The target is a bacterial bifunctional deaminase-reductase C-terminal domain-containing protein from Actinomycetes.

Target sequence: MWAGIGSMVIGRHLFDMTDGWEGSPPAGEHVVVVSHRPKPEGWHPEASYLFVDDVAKAVAKAGELAGERIVAVAAGDVGGQAFALGLVDEVAMDVVPVVFGSGKRYFGSVDAQHLLEDPHTVIRGDRVLHLRFRVRRQPSGFPPLTEE

Starting minibinder sequence: KVVMGPMLALEYEGETYFFSFTPAVRDDDDGDRFAAVARVYDDDDDDPPSRYVIVIMERDDDDKRFRIVEVLDFDDALRRR

A model of the two together, with the target as the first chain:
């Protein structure tokens, strides 16, 4: 599942929603929170949580902390920004047979078209399809003419 | 290696629920209720089966944290309608 993760990059909203898992991350040993606001005063002083104000700095710091292990970046706004900056190597998705009719975008505010590699992992589980896509090394795609 | 994926995890009745998607908003007028699909791992022996459930959450007005209030499997959710 989340084995092999050394560090996580999340946004401030996810940190606030969970109170940072009370200083005990669900995966890895280190968390980097993207936020312009500082860590709350006295918040779990022994927890390995760092707050930085820039997504690129956050990913770089998380990489240093993870060493040879995986850096996991939360999907949504932070993940989408990291993706748009070319900092994401792989996108993982689970597809289940549910249509909610609403929701938030998996890639956050990414507003340009991107083409991923074909999925290198396609596993059919019980009521789920697990997909993993490599991100292309060079930007490519066919943007609609009206959007360029 | 940098991998983008789902990262929300919440605890409910002693189990950890991992959310694969941005929560879907099922906002009835004044509701602070949200529906999402979550993954539950069973930390028993060998290869615990991955099971996915529908999770109903509420945002607490005071501290703005999300808390799970109900867990439904897909079949039960359909039958309850």
């Amino acid at each position: 599942m989340w084995a092999g993760i050394g560090s996580m990059v999340i946004g401030r909203h996810l940190f606030d929603m969970t109170d940072g898992w009370e200083g005990s991350p669900p995966a890895g040993e280190h968390v980097v929170v993207v936020s312009h606001r500082p860590k709350p005063e006295g918040w779990h002083p022994e927890a390995s949580y760092l707050f930085v104000d820039d997504v690129a700095k956050a990913v770089a710091k998380a990489g240093e902390l993870a060493g040879e292990r995986i850096v996991a970046v939360a999907a949504g706004d932070v993940g989408g920004q990291a993706f748009a900056l070319g900092l994401v190597d792989e996108v993982a998705m689970d597809v289940v047979p549910v249509v909610f009719g609403s929701g938030k975008r998996y890639f956050g505010s990414v507003d340009a078209q991107h083409l991923l590699e074909d999925p290198h992992t396609v596993i059919r589980g019980d009521r789920v399809l697990h997909l993993r896509f490599r991100v292309r090394r060079q930007p490519s795609g066919f943007p609609p003419l009206t959007e360029e | 290696k940098v991998v983008m994926g789902p990262m929300l995890a919440l605890e409910y009745e002693g189990e950890t629920y991992f959310f694969s998607f941005t929560p879907a908003v099922r906002d009835d007028d004044d509701g602070d209720r949200f529906a999402a699909v979550a993954r539950v791992y069973d930390d028993d022996d060998d290869d615990p089966p991955s099971r996915y459930v529908i999770v109903i959450m509420e945002r607490d007005d005071d501290d703005k944290r999300f808390r799970i209030v109900e867990v439904l499997d897909f079949d039960d959710a359909l039958r309850r309608r």

All structures and binding outcomes here are computed predictions, and none has been measured experimentally.

The first candidate carries the binder substitutions A9E+A24I, and the pair appears to be binding-neutral in the prediction. On the binder's second strand, E9 keeps alanine's backbone hydrogen bond to target W21 and its packing against target P26. In a loop, I24 only grazes target S102 and G103, as A24 does. Larger side chains add no contacts, and the starting design remains the parent, the best design so far.

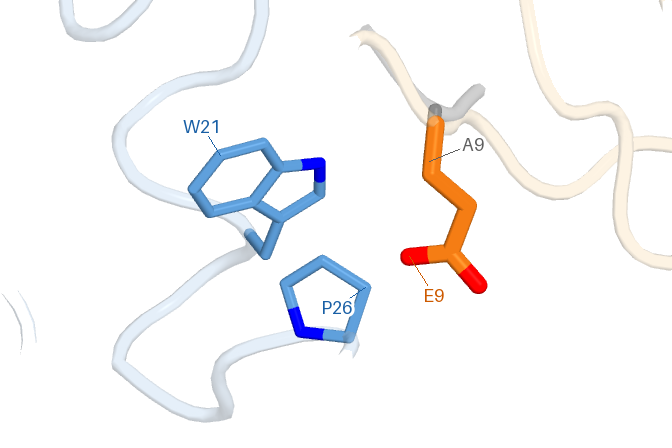
A9E beside target W21 and P26, with the old side chain gray, the new one orange and target residues blue. Only one of the repeated predictions is pictured each time, with dashes for its possible hydrogen bonds; a bond that most other predictions lack is treated as absent in the text.

If G5L+F21K is engineered into the parent, the target is predicted to find it an essentially unchanged partner. G5, on the binder's first strand, makes backbone hydrogen bonds with target V73 and A75, while loop residue F21 has no stable contact. The candidate cannot be placed reliably on the target, so this tie says little about either side chain.

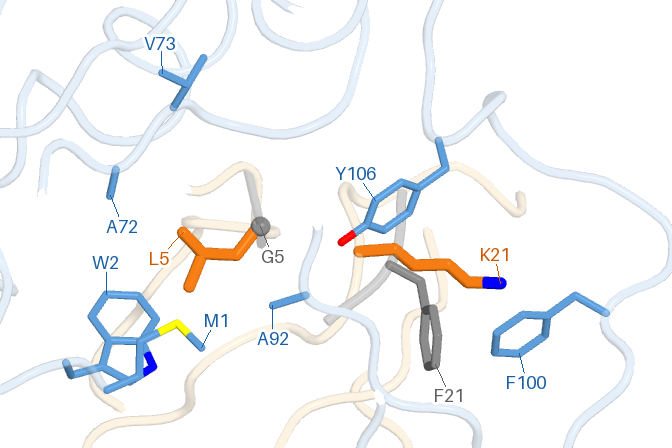
G5L+F21K, with target residues including W2, V73, F100 and Y106.

V25A+Y52K likely makes a looser binder than the parent. Loop residue V25 only brushes target S102 and G103, but Y52, on the fifth strand, hydrogen-bonds to target D94 and rests against V96, V128 and H130. Lysine may be a poor substitute for that broad ring, although the candidate's pose is uncertain and the substitutions are not separated.

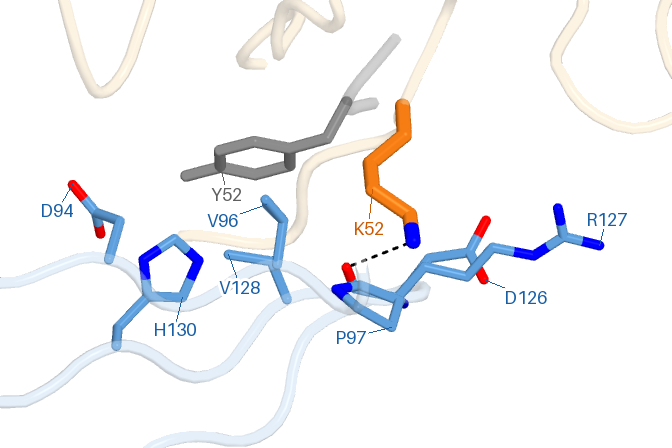
Y52K, with target D94, V96, V128 and H130.

Taken together, F21L+A24S appears to leave predicted binding unchanged. L21 finds no lasting contact. S24 forms hydrogen bonds with target S102 and G103, while binder T22 loses its packing on target K104. Hydrogen bonds must displace water, so new ones need not bring a net gain.

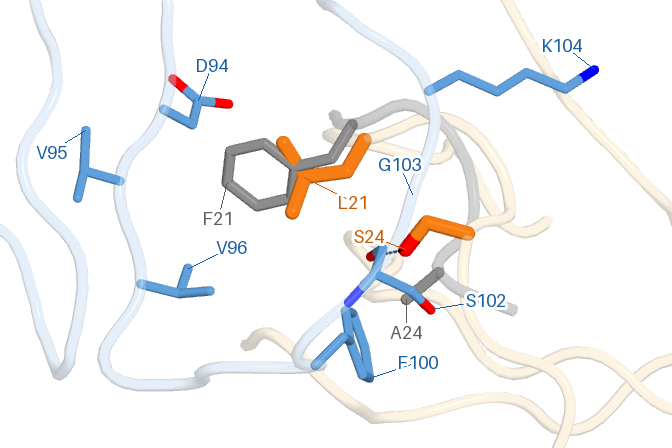
F21L+A24S, with target F100, S102, G103 and K104.

With Y41F, the target is expected to find the binder neither a tighter nor a looser partner. Removing this hydroxyl on the fourth strand ends a marginal contact with target M1. Target K104 now meets binder F21 instead of T22, apparently an even exchange.

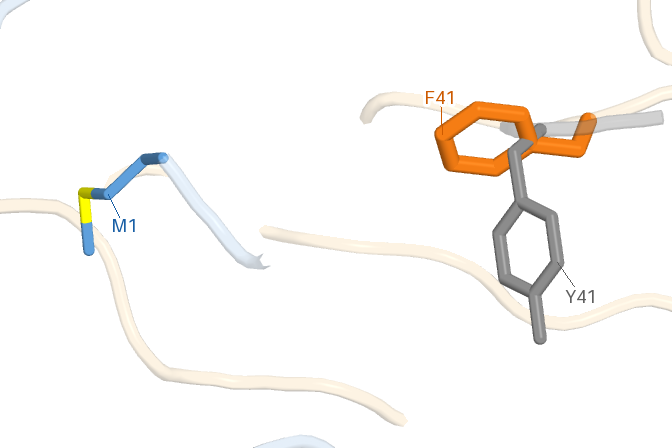
Y41F near target M1.

G5R likely makes the binder much tighter, and this candidate becomes the parent. R5 keeps the backbone hydrogen bonds to target V73 and A75, packs against A72 and hydrogen-bonds to the backbone of target M1. Binder P6 also settles against target Y106. Arginine's long stem and polar tip offer contacts that glycine cannot, and these evidently outweigh any repulsion from nearby target R132.

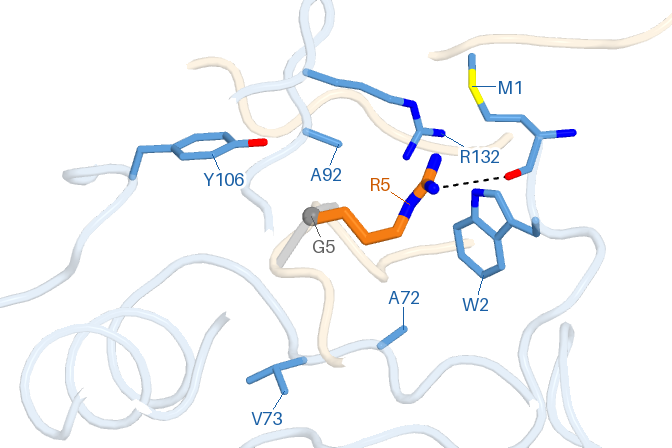
G5R, with target M1, W2, A72, V73 and R132.

Taken on its own, K1R appears to be binding-neutral in the model. At the binder's N-terminus, either residue forms a salt bridge with target E90 and a backbone hydrogen bond with V71. Arginine shifts the packing toward target I70 and D89, and binder P23 reaches target M17. Either positive side chain seems adequate, and K1 stays.

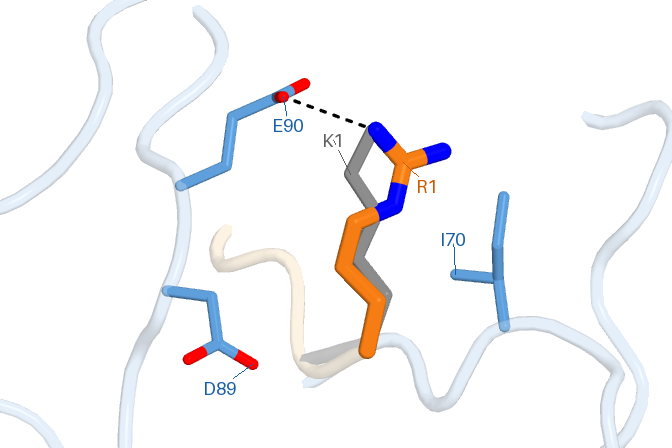
K1R, with target I70, D89 and E90.

If K64G is introduced, the target is predicted to see an equivalent partner. This position on the sixth strand only skims target D16 and M17 before and after, so there is little to lose.

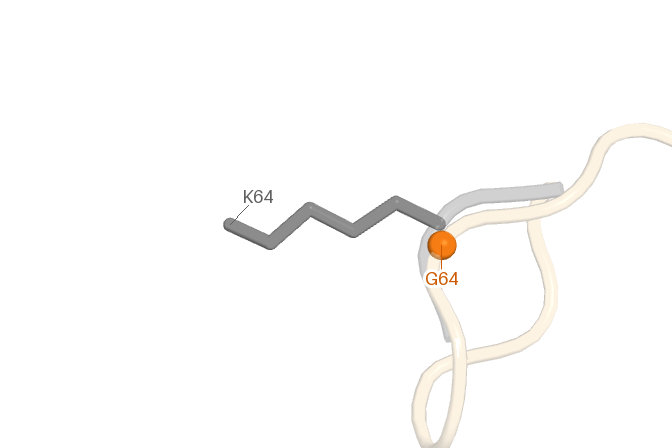
K64G, with no target residue near enough to be drawn.

F66L+A77V likely makes the binder neither tighter nor looser. On the sixth strand, L66 preserves both the backbone hydrogen bond and the packing with target M17, suggesting that an aromatic ring is optional. Binder L8 loses its own contact with that methionine. Position 77, in the binder's helix, stays out of the interface.

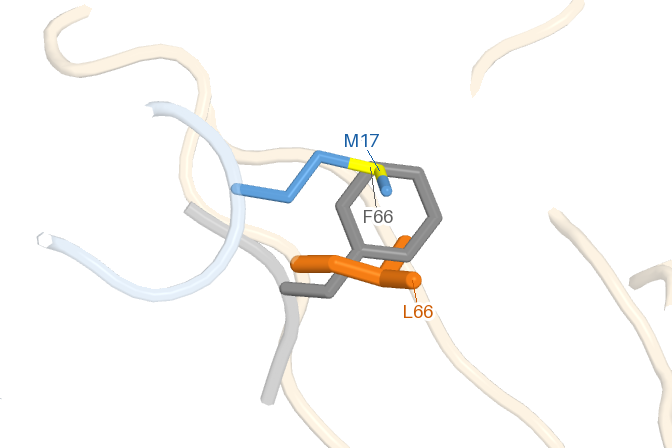
F66L beside target M17.

By itself, A24V appears to have little effect on predicted binding. Valine turns a glancing contact with the target loop into packing against F100 and S102. The added nonpolar surface brings no clear benefit, and the parent keeps alanine.

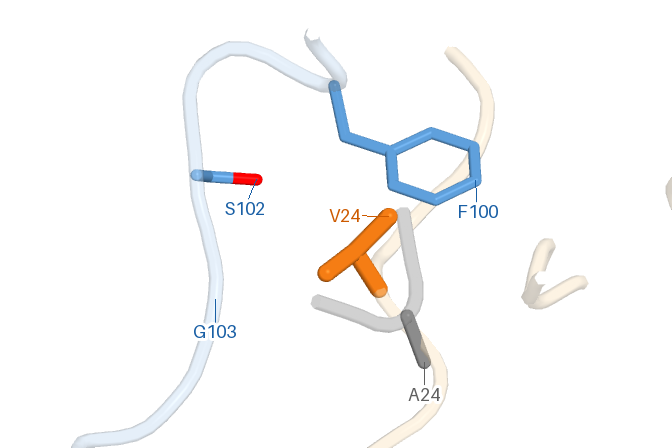
A24V, with target F100, S102 and G103.

If S20T+D63T is engineered in, the target is expected to find the binder a tighter partner, and both substitutions pass into the parent. Both sit in loops. T20 grazes target V96 and Y106 as well as the D94 that serine approaches, while position 63 remains in faint contact with target D16. Binder P23 gains packing on target M17. Removing a negative charge near D16 could help, as could stiffening a loop with threonine, but these light contacts do not explain the gain or assign it to either substitution.

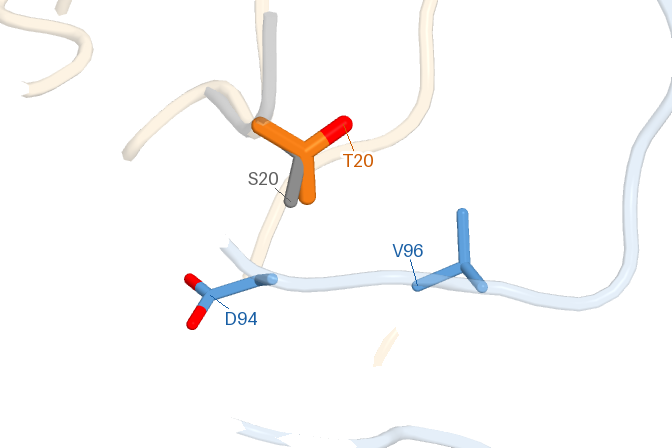
S20T near target D94 and V96.

P6D+R39I likely makes a far looser binder. P6, just past the first strand, packs against target Y106, whereas D6 hardly reaches it. Position 39, on the fourth strand, trades faint contacts with target M1 and H130 for faint ones with V96 and V128. Binder M4, R5 and A24 also lose packing, and new contacts at M7, V25 and S50 do not compensate. Replacing rigid proline with a charge may unsettle the first strand, though R39I could share the blame.

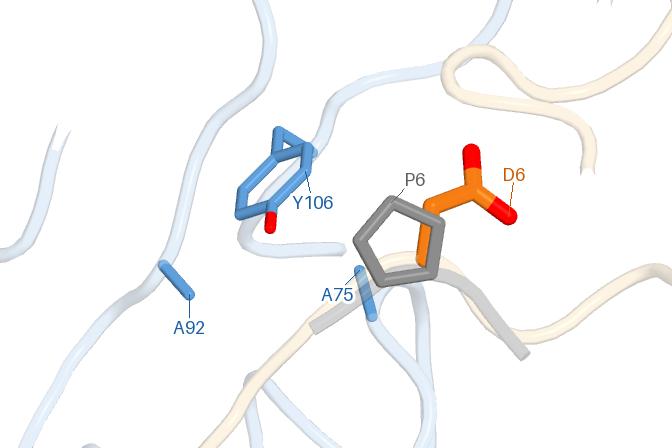
P6D, with target A75, A92 and Y106.

As a pair, M7L+A24V appears to favor binding in the prediction, and this candidate becomes the parent. In the loop after the first strand, L7 retains methionine's contacts with target W2, M8, A72 and A74 and adds I10 and V73. Branched leucine plausibly fits this nonpolar patch more closely. V24 keeps the contact that A24 by now has with target F100 and adds G103. Elsewhere, binder L10 gains target T18, while V25 loses a hydrogen bond to target S102. The earlier neutrality of A24V points toward M7L, but that comparison uses a different parent.

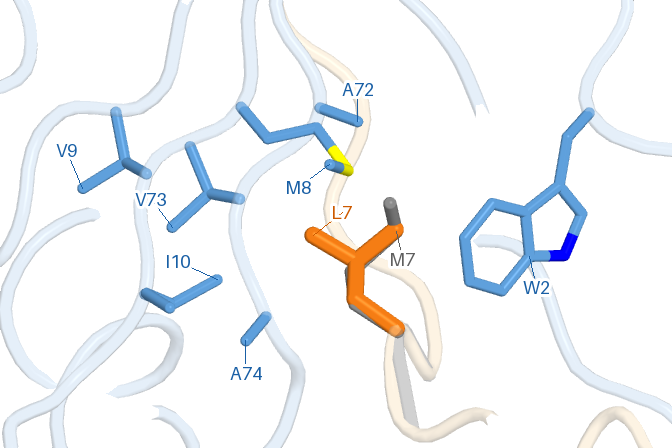
M7L, with target W2, M8, I10, A72, V73 and A74.

If F21L+R65Y is introduced, the target is predicted to find the binder a looser partner. In this parent, F21 lies against target A75, G76, K104, R105 and Y106, and leucine exchanges all of these for F100. R65, on the sixth strand, forms salt bridges with target D19 and E22, whereas neutral tyrosine only packs on and hydrogen-bonds to D19. Either loss could matter. The earlier tolerance of F21L comes from a parent whose F21 has no stable contact to give up.

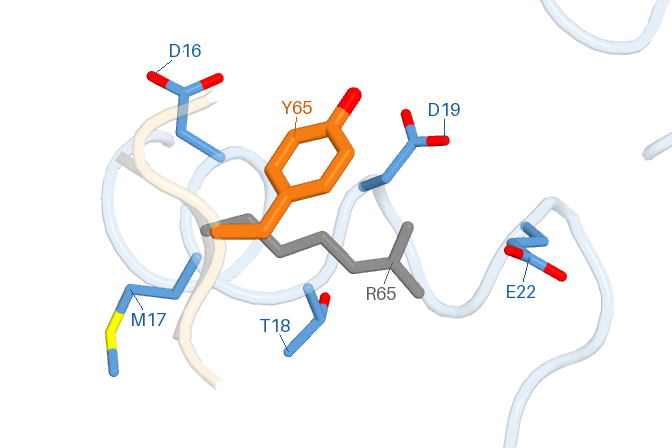
R65Y, with target M17, D19 and E22.

V24W likely loosens binding relative to the parent. Tryptophan gives up valine's contacts with target F100 and G103 and lies against M17 and K104 instead. Alanine, serine, valine and isoleucine all appear in candidates that hold their own, so the large ring probably exceeds the room beside this loop.

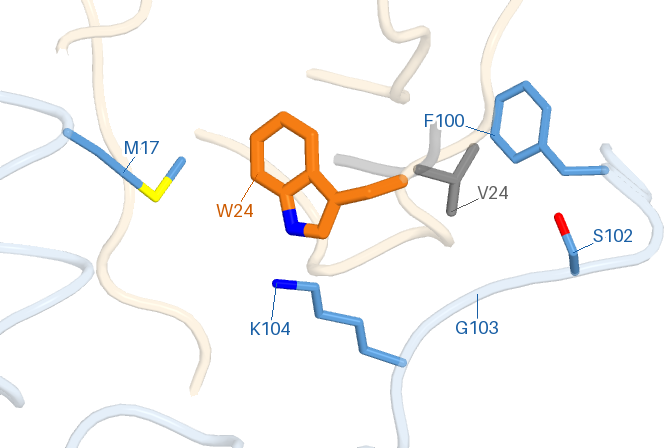
V24W, with target M17, F100, G103 and K104.

Taken on its own, R5W appears to disfavor binding in the model. The backbone hydrogen bonds to target V73 and A75 survive, but the ring packs on W2, A92 and D94, abandoning A72 and the hydrogen bond to M1. Binder M4, L7 and T22 also lose contacts, although Y52 regains a hydrogen bond to target D94. Since leucine also shows no benefit here, albeit in an uncertain paired candidate, arginine's advantage probably involves its reach and polar tip more than bulk.

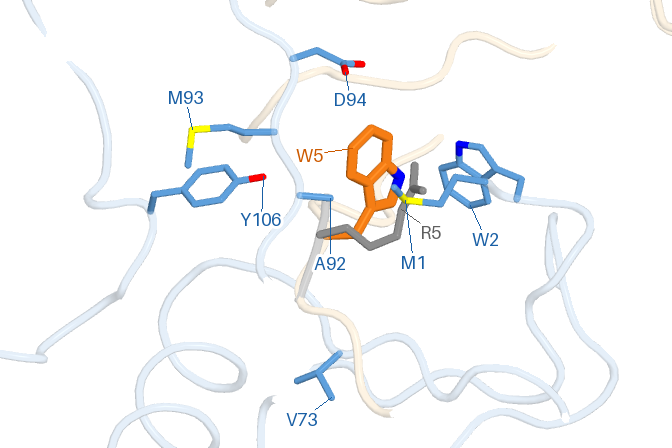
R5W, with target M1, W2, A92 and D94.

The best design overall carries G5R+M7L+S20T+A24V+D63T. It is predicted to bind far better than the starting design, and its interface is modelled with confidence.

Final sequence: KVVMRPLLALEYEGETYFFTFTPVVRDDDDGDRFAAVARVYDDDDDDPPSRYVIVIMERDDDTKRFRIVEVLDFDDALRRR

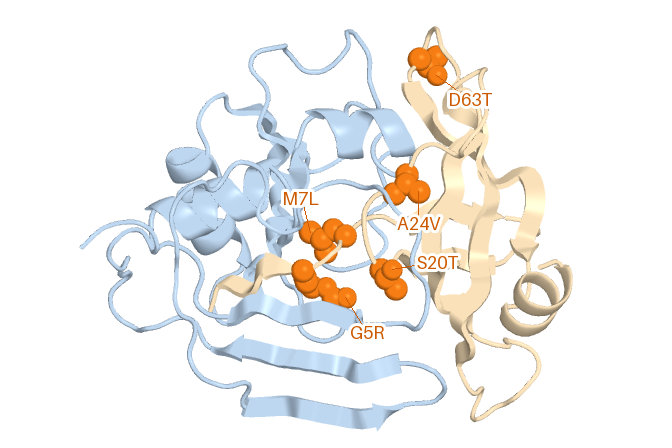
The final complex, with the target pale blue, the binder pale orange and side chains that differ from the start as orange spheres.

For this target, the predictions favor a binder whose first five residues pair through their backbone with target V71–A75 on one side and D89–A92 on the other. Along this segment, the preferred design has a positive residue at position 1 facing target E90, nonpolar V2, V3 and M4, and above all arginine at position 5. Proline at 6 and leucine at 7 continue the packing against target Y106 and the patch around I10 and A72.

Farther out, the favored design keeps aromatic F21 against target K104–Y106, a modest side chain at 24 beside target F100, and V37, Y52 and F74 on the nonpolar stretch around target V96–V98. Binder R65 complements target D19 and E22, binder D75 pairs with target R127, and either phenylalanine or leucine at 66 covers target M17. Threonines at 20 and 63 are favored together, while positions 41, 64 and 77 seem tolerant. The predictions argue against tryptophan at 5 or 24, against V25A+Y52K and F21L+R65Y, and most strongly against P6D+R39I.